# Reading a nanobody interface with a DUF2267 protein

The target is a DUF2267 domain-containing protein from Pseudonocardiaceae, possibly a single domain of it: MQYDTFISTVRDSGELPDQSAADRAVRSTLRVLGSRLAGGMPGNLASQLPGDLGEALPATGGGERFDVDGFYDRVADDEGVPRADARRHARATLATIAVAVTDEEYAHLAAQLPGEYADLLQTDLVRHR

The starting binder is a nanobody (VHH): EVQLVESGGGLVQAGGSLRLFCAASGFTLRDDVMAWLRQAPGKRREWVALIWPNGTPLYADSVKDRFTISRDNAKNTVSLQMNSLKPEDTAIYFCARFTDDYDDLWGQGTQVTVSS

Computed backbone of the complex, before any changes:
Amino acid sequence: MQYDTFISTVRDSGELPDQSAADRAVRSTLRVLGSRLAGGMPGNLASQLPGDLGEALPATGGGERFDVDGFYDRVADDEGVPRADARRHARATLATIAVAVTDEEYAHLAAQLPGEYADLLQTDLVRHR
Amino acid sequence: EVQLVESGGGLVQAGGSLRLFCAASGFTLRDDVMAWLRQAPGKRREWVALIWPNGTPLYADSVKDRFTISRDNAKNTVSLQMNSLKPEDTAIYFCARFTDDYDDLWGQGTQVTVSS
């Protein structure tokens, strides 16, 4: 998936006003995700993202432990938006990642997160067609 | 000696139902994320459903509301109930274990064929 297509997909499903807002929303979600993940997972994920989006992810995960509500609070703080908006942006970002990366990589991402992260990882916000 | 063995595949008419089973041996699956993936001819392997140790499921949009993943830690099995089957569900279905350190395990797969 190309960078412009990735960002446009997030903009549309995340109900963001423009490409710049969508880019910022994506990078905020990726930074928070990188702090939650551990080991080499952020680097593996970054290698499959288009453009320079992978630069928002560290080579190794921060290993910080927080639940999905803590995830959305952190995204809201990083992005500078209300929590409801942060949740919508984060879910749109993960749904677009699910299309952009291999299905095995998305399954590994789910395996590193506890079950309450199902709220974040649902793919129903993004349509291929 | 560690393995996953799928069973329950077969031929079924569109609109029908099928239940797949995955039996784990050589390890206990109770703490692992388990998943079903499928591969149709000429296509990439795609995830279908996964289930966390606590029983929380996650489904691909294409199967949501039609498929149900469940786990039975006492029997050391995972199953996939597939309802309202469509020809596009035709694939080899694989059971997989995913770990947080990439120590993945795959079964050999079971064929599901849905005729129109």
């Amino acid at each position: 998936m190309q960078y412009d297509t990735f960002i446009s997909t997030v903009r549309d499903s995340g109900e963001l006003p423009d490409q710049s807002a969508a880019d910022r929303a994506v990078r905020s979600t990726l930074r928070v995700l990188g702090s939650r993940l551990a080991g080499g997972m952020p680097g593996n994920l970054a290698s499959q993202l288009p453009g320079d989006l992978g630069e928002a992810l560290p080579a190794t995960g921060g290993g910080e432990r927080f639940d999905v509500d803590g995830f959305y609070d952190r995204v809201a703080d990083d992005e500078g938006v209300p929590r409801a908006d942060a949740r919508r942006h984060a879910r749109a970002t993960l749904a677009t990642i699910a299309v952009a990366v291999t299905d095995e990589e998305y399954a590994h991402l789910a395996a590193q997160l506890p079950g309450e992260y199902a709220d974040l990882l649902q793919t129903d916000l993004v349509r291929h067609r | 000696e560690v393995q996953l063995v799928e069973s329950g595949g077969g031929l079924v008419q569109a609109g029908g139902s099928l239940r797949l089973f995955c039996a784990a041996s050589g390890f206990t699956l109770r703490d692992d994320v388990m998943a079903w993936l499928r591969q149709a001819p000429g296509k990439r392997r795609e995830w279908v459903a996964l289930i966390w140790p606590n029983g929380t499921p996650l489904y691909a949009d294409s199967v949501k509301d039609r498929f149900t993943i469940s786990r039975d830690n006492a029997k050391n099995t995972v199953s996939l109930q597939m309802n309202s089957l469509k020809p596009e569900d035709t694939a080899i279905y694989f059971c997989a274990r995913f770990t947080d350190d990439y120590d993945d395990l795959w079964g050999q797969g079971t064929q599901v064929t849905v005729s129109s």

The site is mostly helical, spanning the target's residues 103 to 124 along with Met41 and Asn44. The nanobody meets it with all three CDR loops and part of its framework. Residues are numbered sequentially along each chain, with no antibody numbering scheme.

Every structure and binding effect described here is computed, and none is measured. Each mutant is made from the best design so far, called the parent, and is compared with it.

## CDR3 and CDR2 across the site

Is p.Tyr102Arg, in CDR3, predicted to undermine what the parent does well? No, it keeps pace, and the starting design remains the parent. Tyrosine rests against the target's Met41 and His108 and hydrogen-bonds to Asn44 and Glu105. Arginine gives up Met41 but lies along Asn44, hydrogen-bonds to His108 and forms a salt bridge with Glu105. One long side chain with a polar tip seems able to stand in for another.

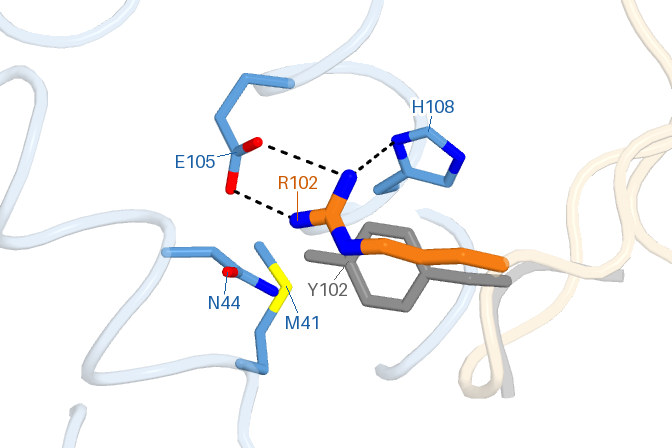
The p.Tyr102Arg mutation beside Met41, Asn44, Glu105 and His108, with the old side chain gray, the new one orange and target residues blue. Only one of the repeated predictions is pictured each time, with dashes for its possible hydrogen bonds; the text counts only contacts that most of the models share.

What affinity change is expected when p.Asn54Asp and p.Tyr59Leu in CDR2 join p.Phe98Ile in CDR3? An increase, and this mutant becomes the parent. Position 54 only grazes the target's Gly115 either way, while 59 loses its faint contact with Gln122 and Thr123. Ile98 keeps phenylalanine's contacts with Ala107 and His108 and adds Ala111, and the binder's Leu50 reaches Ala107. A snugger hydrophobic fit is plausible, but no single mutation can take the credit.

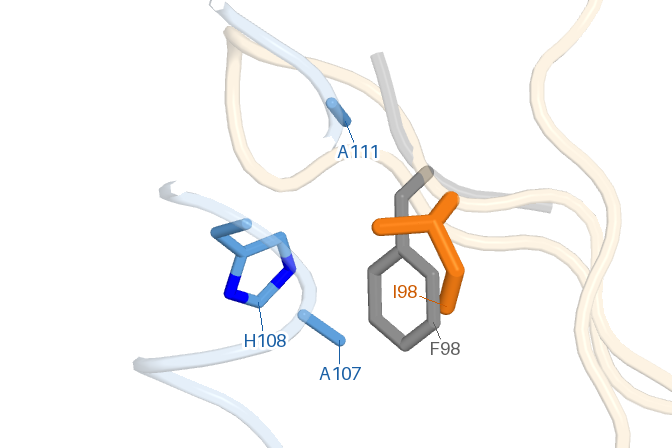
The p.Phe98Ile mutation with the target's Ala107, His108 and Ala111.

How is p.Leu58Phe, in CDR2, expected to bind relative to the parent? Likely far more weakly, so it is dropped. Leucine nestles against the target's Leu121 and Gln122, and phenylalanine keeps both and adds Tyr106. However, the binder's Trp52 loses its hydrogen bond to the target's Ala110 backbone, and the binder's Asp61 trades a salt bridge with Arg127 for a hydrogen bond to Thr123. The larger ring may push its neighbours out of position.

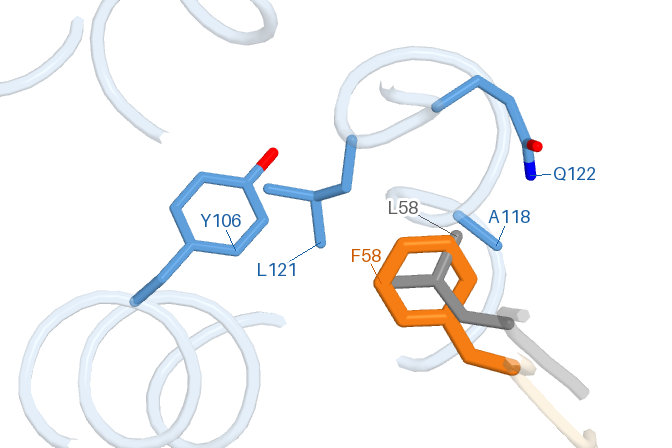
The p.Leu58Phe mutation with the target's Tyr106, Ala118, Leu121 and Gln122.

Does p.Asp100Gly, in CDR3, undermine the parent's predicted binding? No, it builds on it and is carried forward. The parent's aspartate leans against the target's Gln112, whereas glycine hydrogen-bonds to that residue through its backbone. The binder's Ile98 slips away from Ala111. With no side chain and more backbone freedom, glycine may let the loop settle more comfortably against the target.

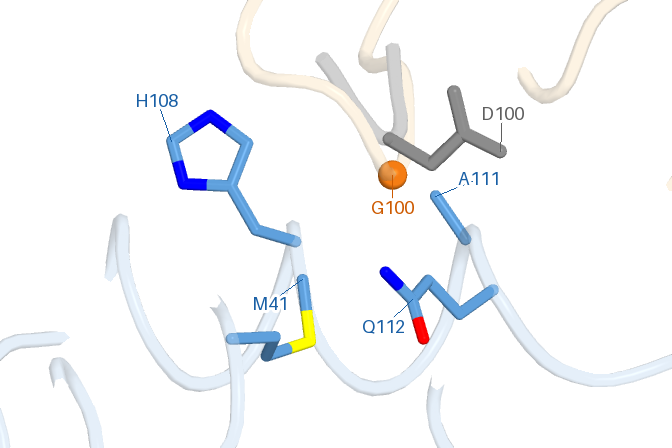
The p.Asp100Gly mutation with the target's Met41, His108, Ala111 and Gln112.

## The 52 to 59 stretch and its CDR3 partners

What is the expected affinity change for p.Leu58Val? A large decrease, and leucine stays. Valine touches the target's Ala118 and Gln122 but no longer reaches Leu121. The binder's Trp52 loses both its Ala110 hydrogen bond and its Ala118 contact. Since a larger and a smaller hydrophobic residue both fare badly, shape appears to matter here as well as greasiness.

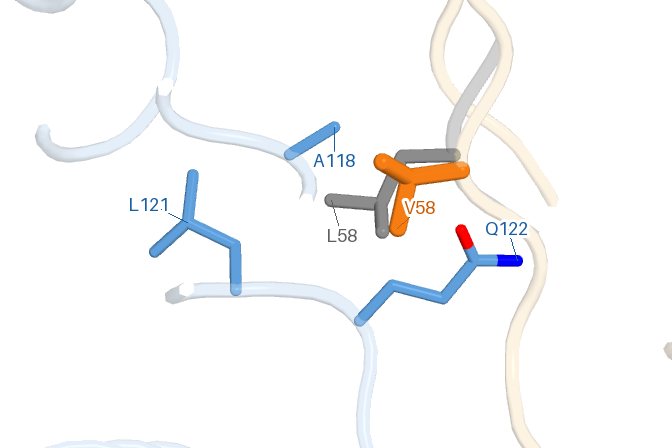
The p.Leu58Val mutation with the target's Ala118, Leu121 and Gln122.

What binding is predicted for a mutant combining p.Pro53Ala, p.Pro57Thr and p.Ile98Met? Likely comparable to the parent's, so nothing is carried forward. In CDR2, position 53 has no lasting target contact and 57 only brushes Ala118, before and after. Methionine covers the target's Ala107 and His108 as isoleucine does, suggesting some latitude among sizeable hydrophobic residues at 98.

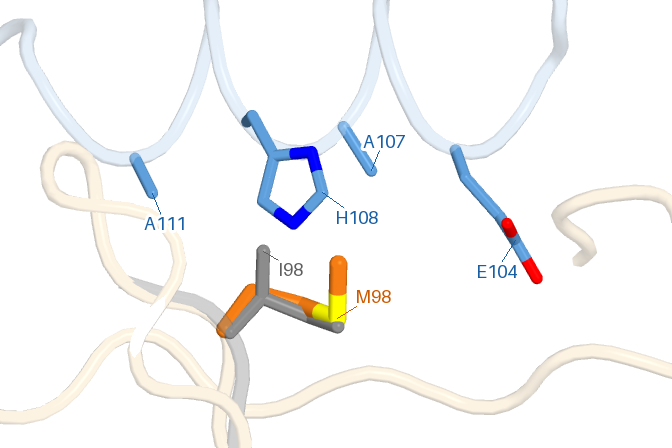
The p.Ile98Met mutation with the target's Glu104, Ala107, His108 and Ala111.

Is p.Leu59Ile predicted to erode the parent's hold on the target? No, it holds level, and the parent is unchanged. Leucine scarcely reaches the target's Thr123, and isoleucine makes no persistent contact. Moving a branch on such a peripheral side chain probably changes little that the target encounters.

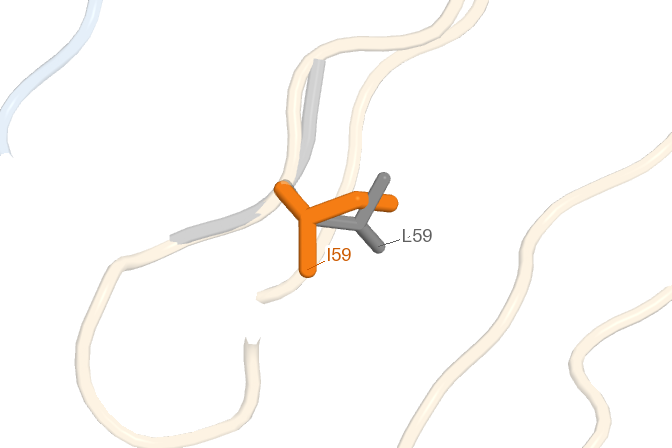
The p.Leu59Ile mutation, with no target residue near enough to draw.

Which way is affinity expected to move with p.Gly100Phe? Down, so glycine is kept. Phenylalanine lies against the target's Gln112, but the backbone hydrogen bond to that residue disappears. The binder's Ile98 regains Ala111, while its Leu50 loses Ala107. Like aspartate, the ring offers side-chain contact where a close backbone approach seems more valuable.

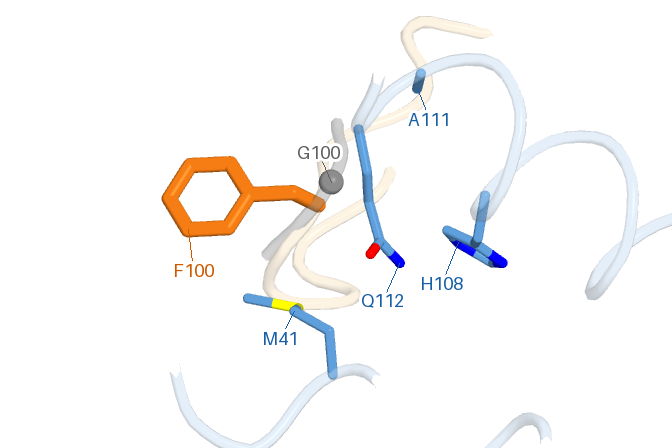
The p.Gly100Phe mutation with the target's Met41, His108, Ala111 and Gln112.

How should p.Trp52Phe, p.Asp54Phe and p.Asp104Asn together compare with the parent? Predicted binding is far poorer, and all three are discarded. Trp52, in CDR2, hydrogen-bonds to the backbone of the target's Ala110 and Leu113 and spreads over Ala110, Pro114, Gly115, Ala118 and Leu121. Phenylalanine has no ring NH to donate and touches only Tyr106 and Ala110. Phe54 meets Gln122, while Asn104, in CDR3, loses aspartate's hydrogen bond to His108.

The whole nanobody shifts, breaking the backbone hydrogen bond from its Trp47 to the target's Asp103. Losing Trp52 is a plausible cause, though this mutant cannot separate the three mutations.

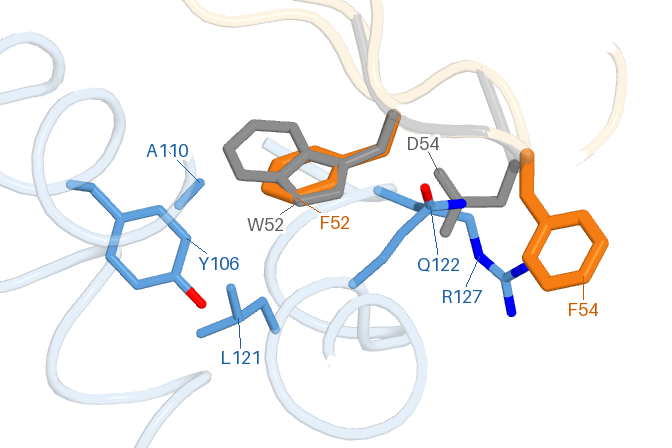
The p.Trp52Phe and p.Asp54Phe mutations, with the old binder laid onto the new pose, beside the target's Tyr106, Ala110, Leu121, Gln122 and Arg127.

## The patch around the target's Asn44 and Glu105

Does p.Tyr102Leu weaken the parent's modelled binding? Yes, and it is set aside. Leucine retains only the target's His108, losing the Met41 contact and the hydrogen bonds to Asn44 and Glu105. Farther off, the binder's Trp52 lets go of Ala118 and its Ala110 hydrogen bond. Leucine seems to lack the reach and polar tip that tyrosine and arginine share.

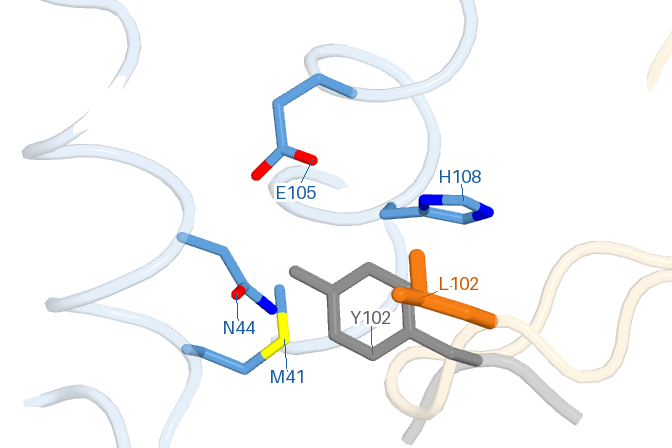
The p.Tyr102Leu mutation with the target's Met41, Asn44, Glu105 and His108.

What affinity change is predicted for p.Tyr102Phe? A decrease, so tyrosine remains. The ring still sits against the target's Met41 and His108 and touches Asn44, but without the hydroxyl it cannot hydrogen-bond to Asn44 or Glu105. The binder's Trp52 again loses its bond to Ala110. Because only the hydroxyl is removed, this is good evidence that the polar tip matters.

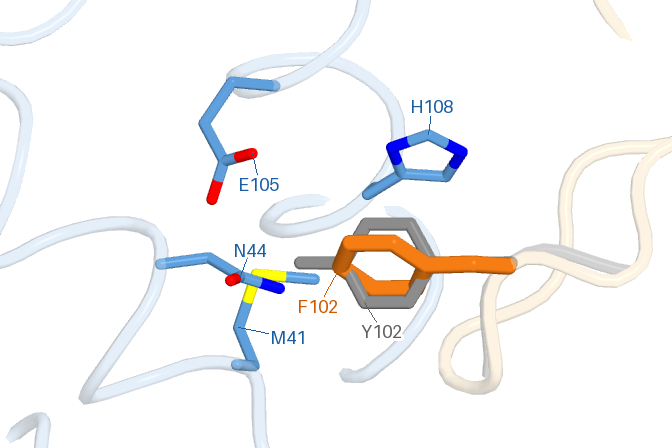
The p.Tyr102Phe mutation with the target's Met41, Asn44, Glu105 and His108.

What is the expected binding outcome of p.Gly100Asp, p.Tyr102Leu and p.Asp104Ser together? Likely impaired, and the parent stands. Asp100 replaces the backbone hydrogen bond to the target's Gln112 with simple contact, and Leu102 hardly reaches even His108. Ser104 does preserve a hydrogen bond to His108. The result agrees with the single mutants at 100 and 102, leaving serine's own effect unknown.

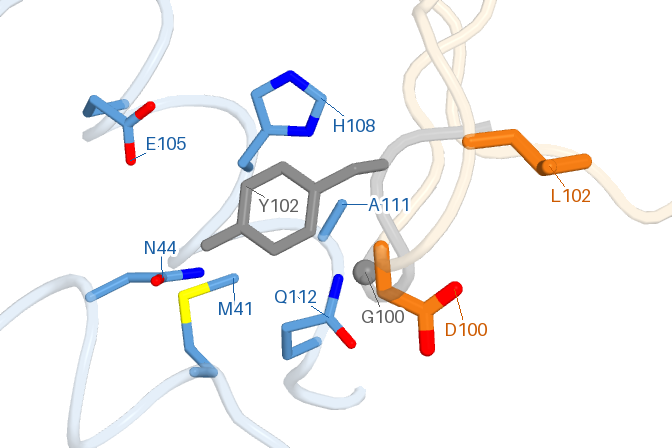
The p.Tyr102Leu and p.Gly100Asp mutations with the target's Met41, Asn44, Glu105, His108, Ala111 and Gln112.

## In and around CDR2

Is p.Leu58Gln predicted to undermine the parent? Yes, severely, and it goes no further. Leucine lies against the target's Leu121 and Gln122, but the glutamine mutant has no reliably modelled binding position, so its contacts cannot be interpreted. A polar amide may be a poor partner for the hydrophobic surface of Leu121.

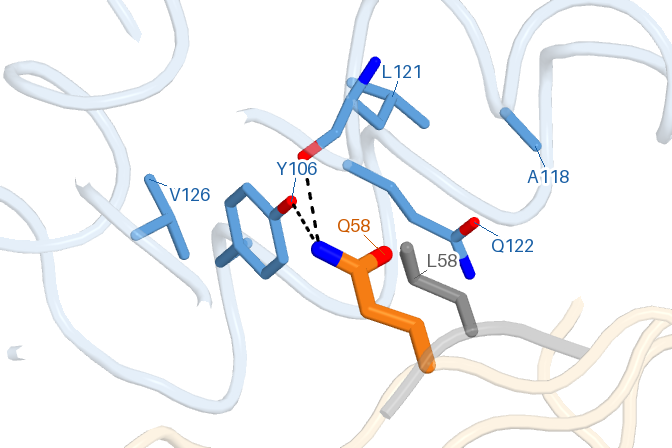
The p.Leu58Gln mutation with the target's Tyr106, Ala118, Leu121, Gln122 and Val126.

How much is affinity expected to change with p.Leu59Ala? Not to speak of, and the parent is retained. Alanine loses leucine's glancing contact with the target's Thr123, and the binder's Leu50 leaves Ala107. Together with the isoleucine result, this suggests that the side chain at 59 contributes little, despite sitting next to Leu58.

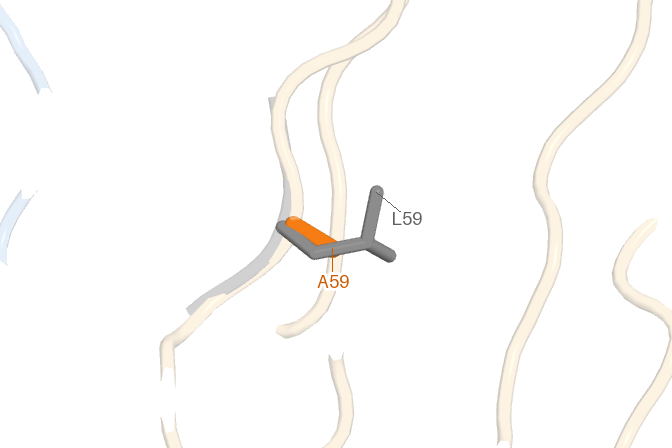
The p.Leu59Ala mutation, with no target residue close enough to show.

Where does predicted binding fall for a mutant carrying p.Leu50Val, p.Thr56Arg and p.Tyr102Thr? Likely below the parent's, so none is kept. Val50 loses the target's Ala107, while Arg56 keeps threonine's contact with Gly115 and adds Glu116. Thr102 has a hydroxyl but is apparently too short to deliver it, and makes no lasting target contact. That fits the other results at 102, although the two CDR2 mutations may also contribute.

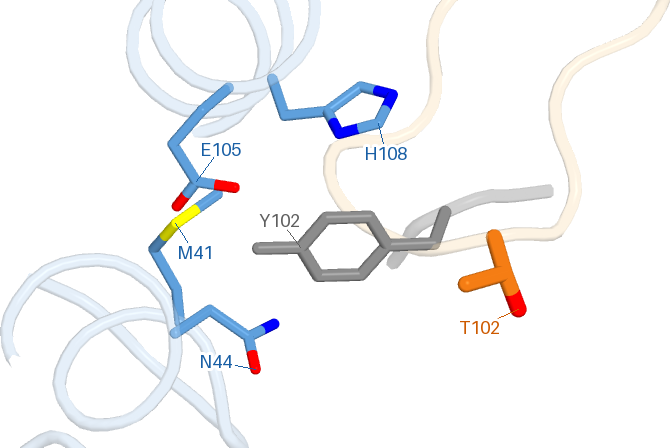
The p.Tyr102Thr mutation with the target's Met41, Asn44, Glu105 and His108.

## The target's alanine-rich helix face

Does p.Val33Phe, in CDR1, detract from the parent's predicted binding? No, it adds to it, and this mutant becomes the parent. Valine touches only the target's Ala111, while phenylalanine covers both Ala110 and Ala111. The binder's Leu50 loses Ala107, apparently an affordable trade. Alanines leave a shallow hydrophobic surface on a helix, which a flat ring may cover well.

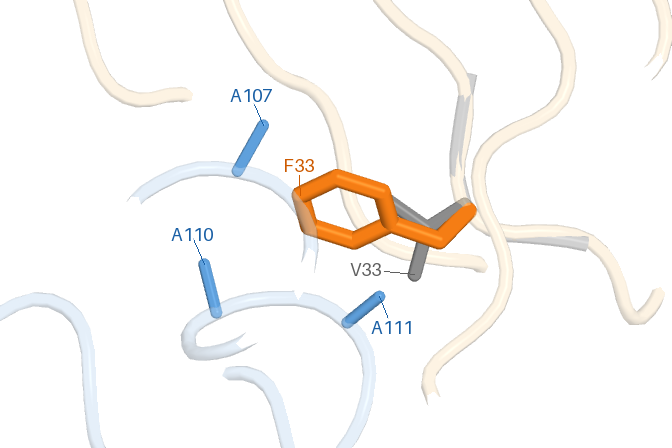
The p.Val33Phe mutation with the target's Ala107, Ala110 and Ala111.

What affinity change is expected from p.Phe33Ile? A decrease, so phenylalanine stays. Isoleucine touches the same target residues, Ala110 and Ala111, so its partners alone do not explain the drop. The binder's Trp52 does lose its hydrogen bond to the Ala110 backbone. The broader ring may fill this space better than either branched side chain and help steady the tryptophan.

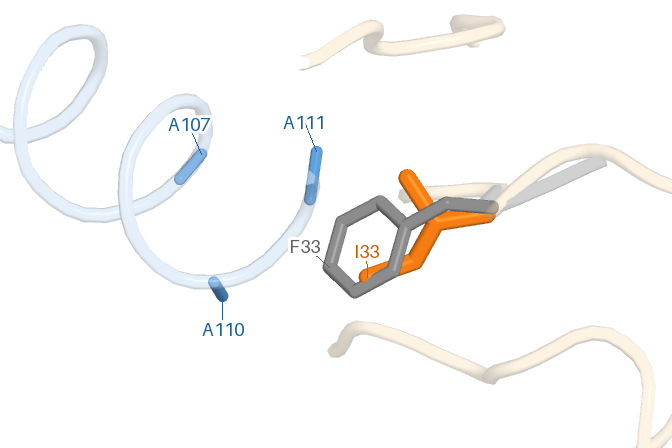
The p.Phe33Ile mutation with the target's Ala107, Ala110 and Ala111.

How is p.Ile98Ala expected to bind compared with the parent? Likely more weakly, and isoleucine is retained. Isoleucine presses against the target's Ala107 and His108, whereas alanine only skims His108 and Ala111. A lone methyl group probably leaves a gap that phenylalanine, isoleucine and methionine are large enough to fill.

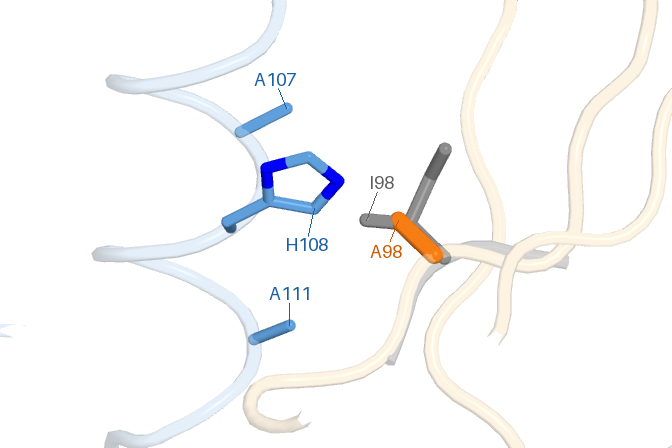
The p.Ile98Ala mutation with the target's Ala107, His108 and Ala111.

## The assembled interface

The best design carries p.Val33Phe, p.Asn54Asp, p.Tyr59Leu, p.Phe98Ile and p.Asp100Gly. It is predicted to bind far better than the start, with a confidently modelled interface.

Its sequence is: EVQLVESGGGLVQAGGSLRLFCAASGFTLRDDFMAWLRQAPGKRREWVALIWPDGTPLLADSVKDRFTISRDNAKNTVSLQMNSLKPEDTAIYFCARITGDYDDLWGQGTQVTVSS

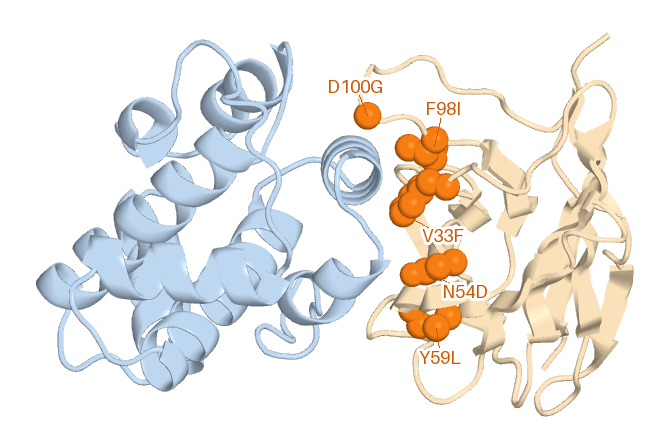
The whole final complex, with the target pale blue, the binder pale orange and side chains that differ from the start as orange spheres.

## What this target asks of a binder

The predictions favor hydrophobic cover for the target's Ala107, Ala110 and Ala111, supplied by an aromatic ring at binder position 33 and a sizeable nonpolar side chain at 98. They strongly favor leucine at 58, against the target's Leu121 and Gln122. Trp52 also looks central, although it is never mutated alone: its hydrogen bond to the target's Ala110 backbone vanishes in many of the mutants predicted to bind more weakly.

In CDR3, they favor glycine at 100, with its backbone bonded to the target's Gln112, and a long, polar-tipped residue at 102 that reaches Glu105. Tyrosine serves there, and arginine does about as well in the starting design. The binder's Asp104 hydrogen-bonds to His108, though its contribution is not isolated.

The framework completes the modelled interface through contacts that no mutation tests directly. Its Trp47 bonds through the backbone to the target's Asp103, and its Arg45 and Lys64 form salt bridges with Glu104 and Asp124, respectively. The binder's Glu46 remains close to the like-charged Asp103.

The predictions are tolerant at 59, and apparently at 53 and 57. They disfavor phenylalanine, valine or glutamine at 58, aspartate or phenylalanine at 100, a short or wholly nonpolar residue at 102, and trimming the side chains at 33 or 98.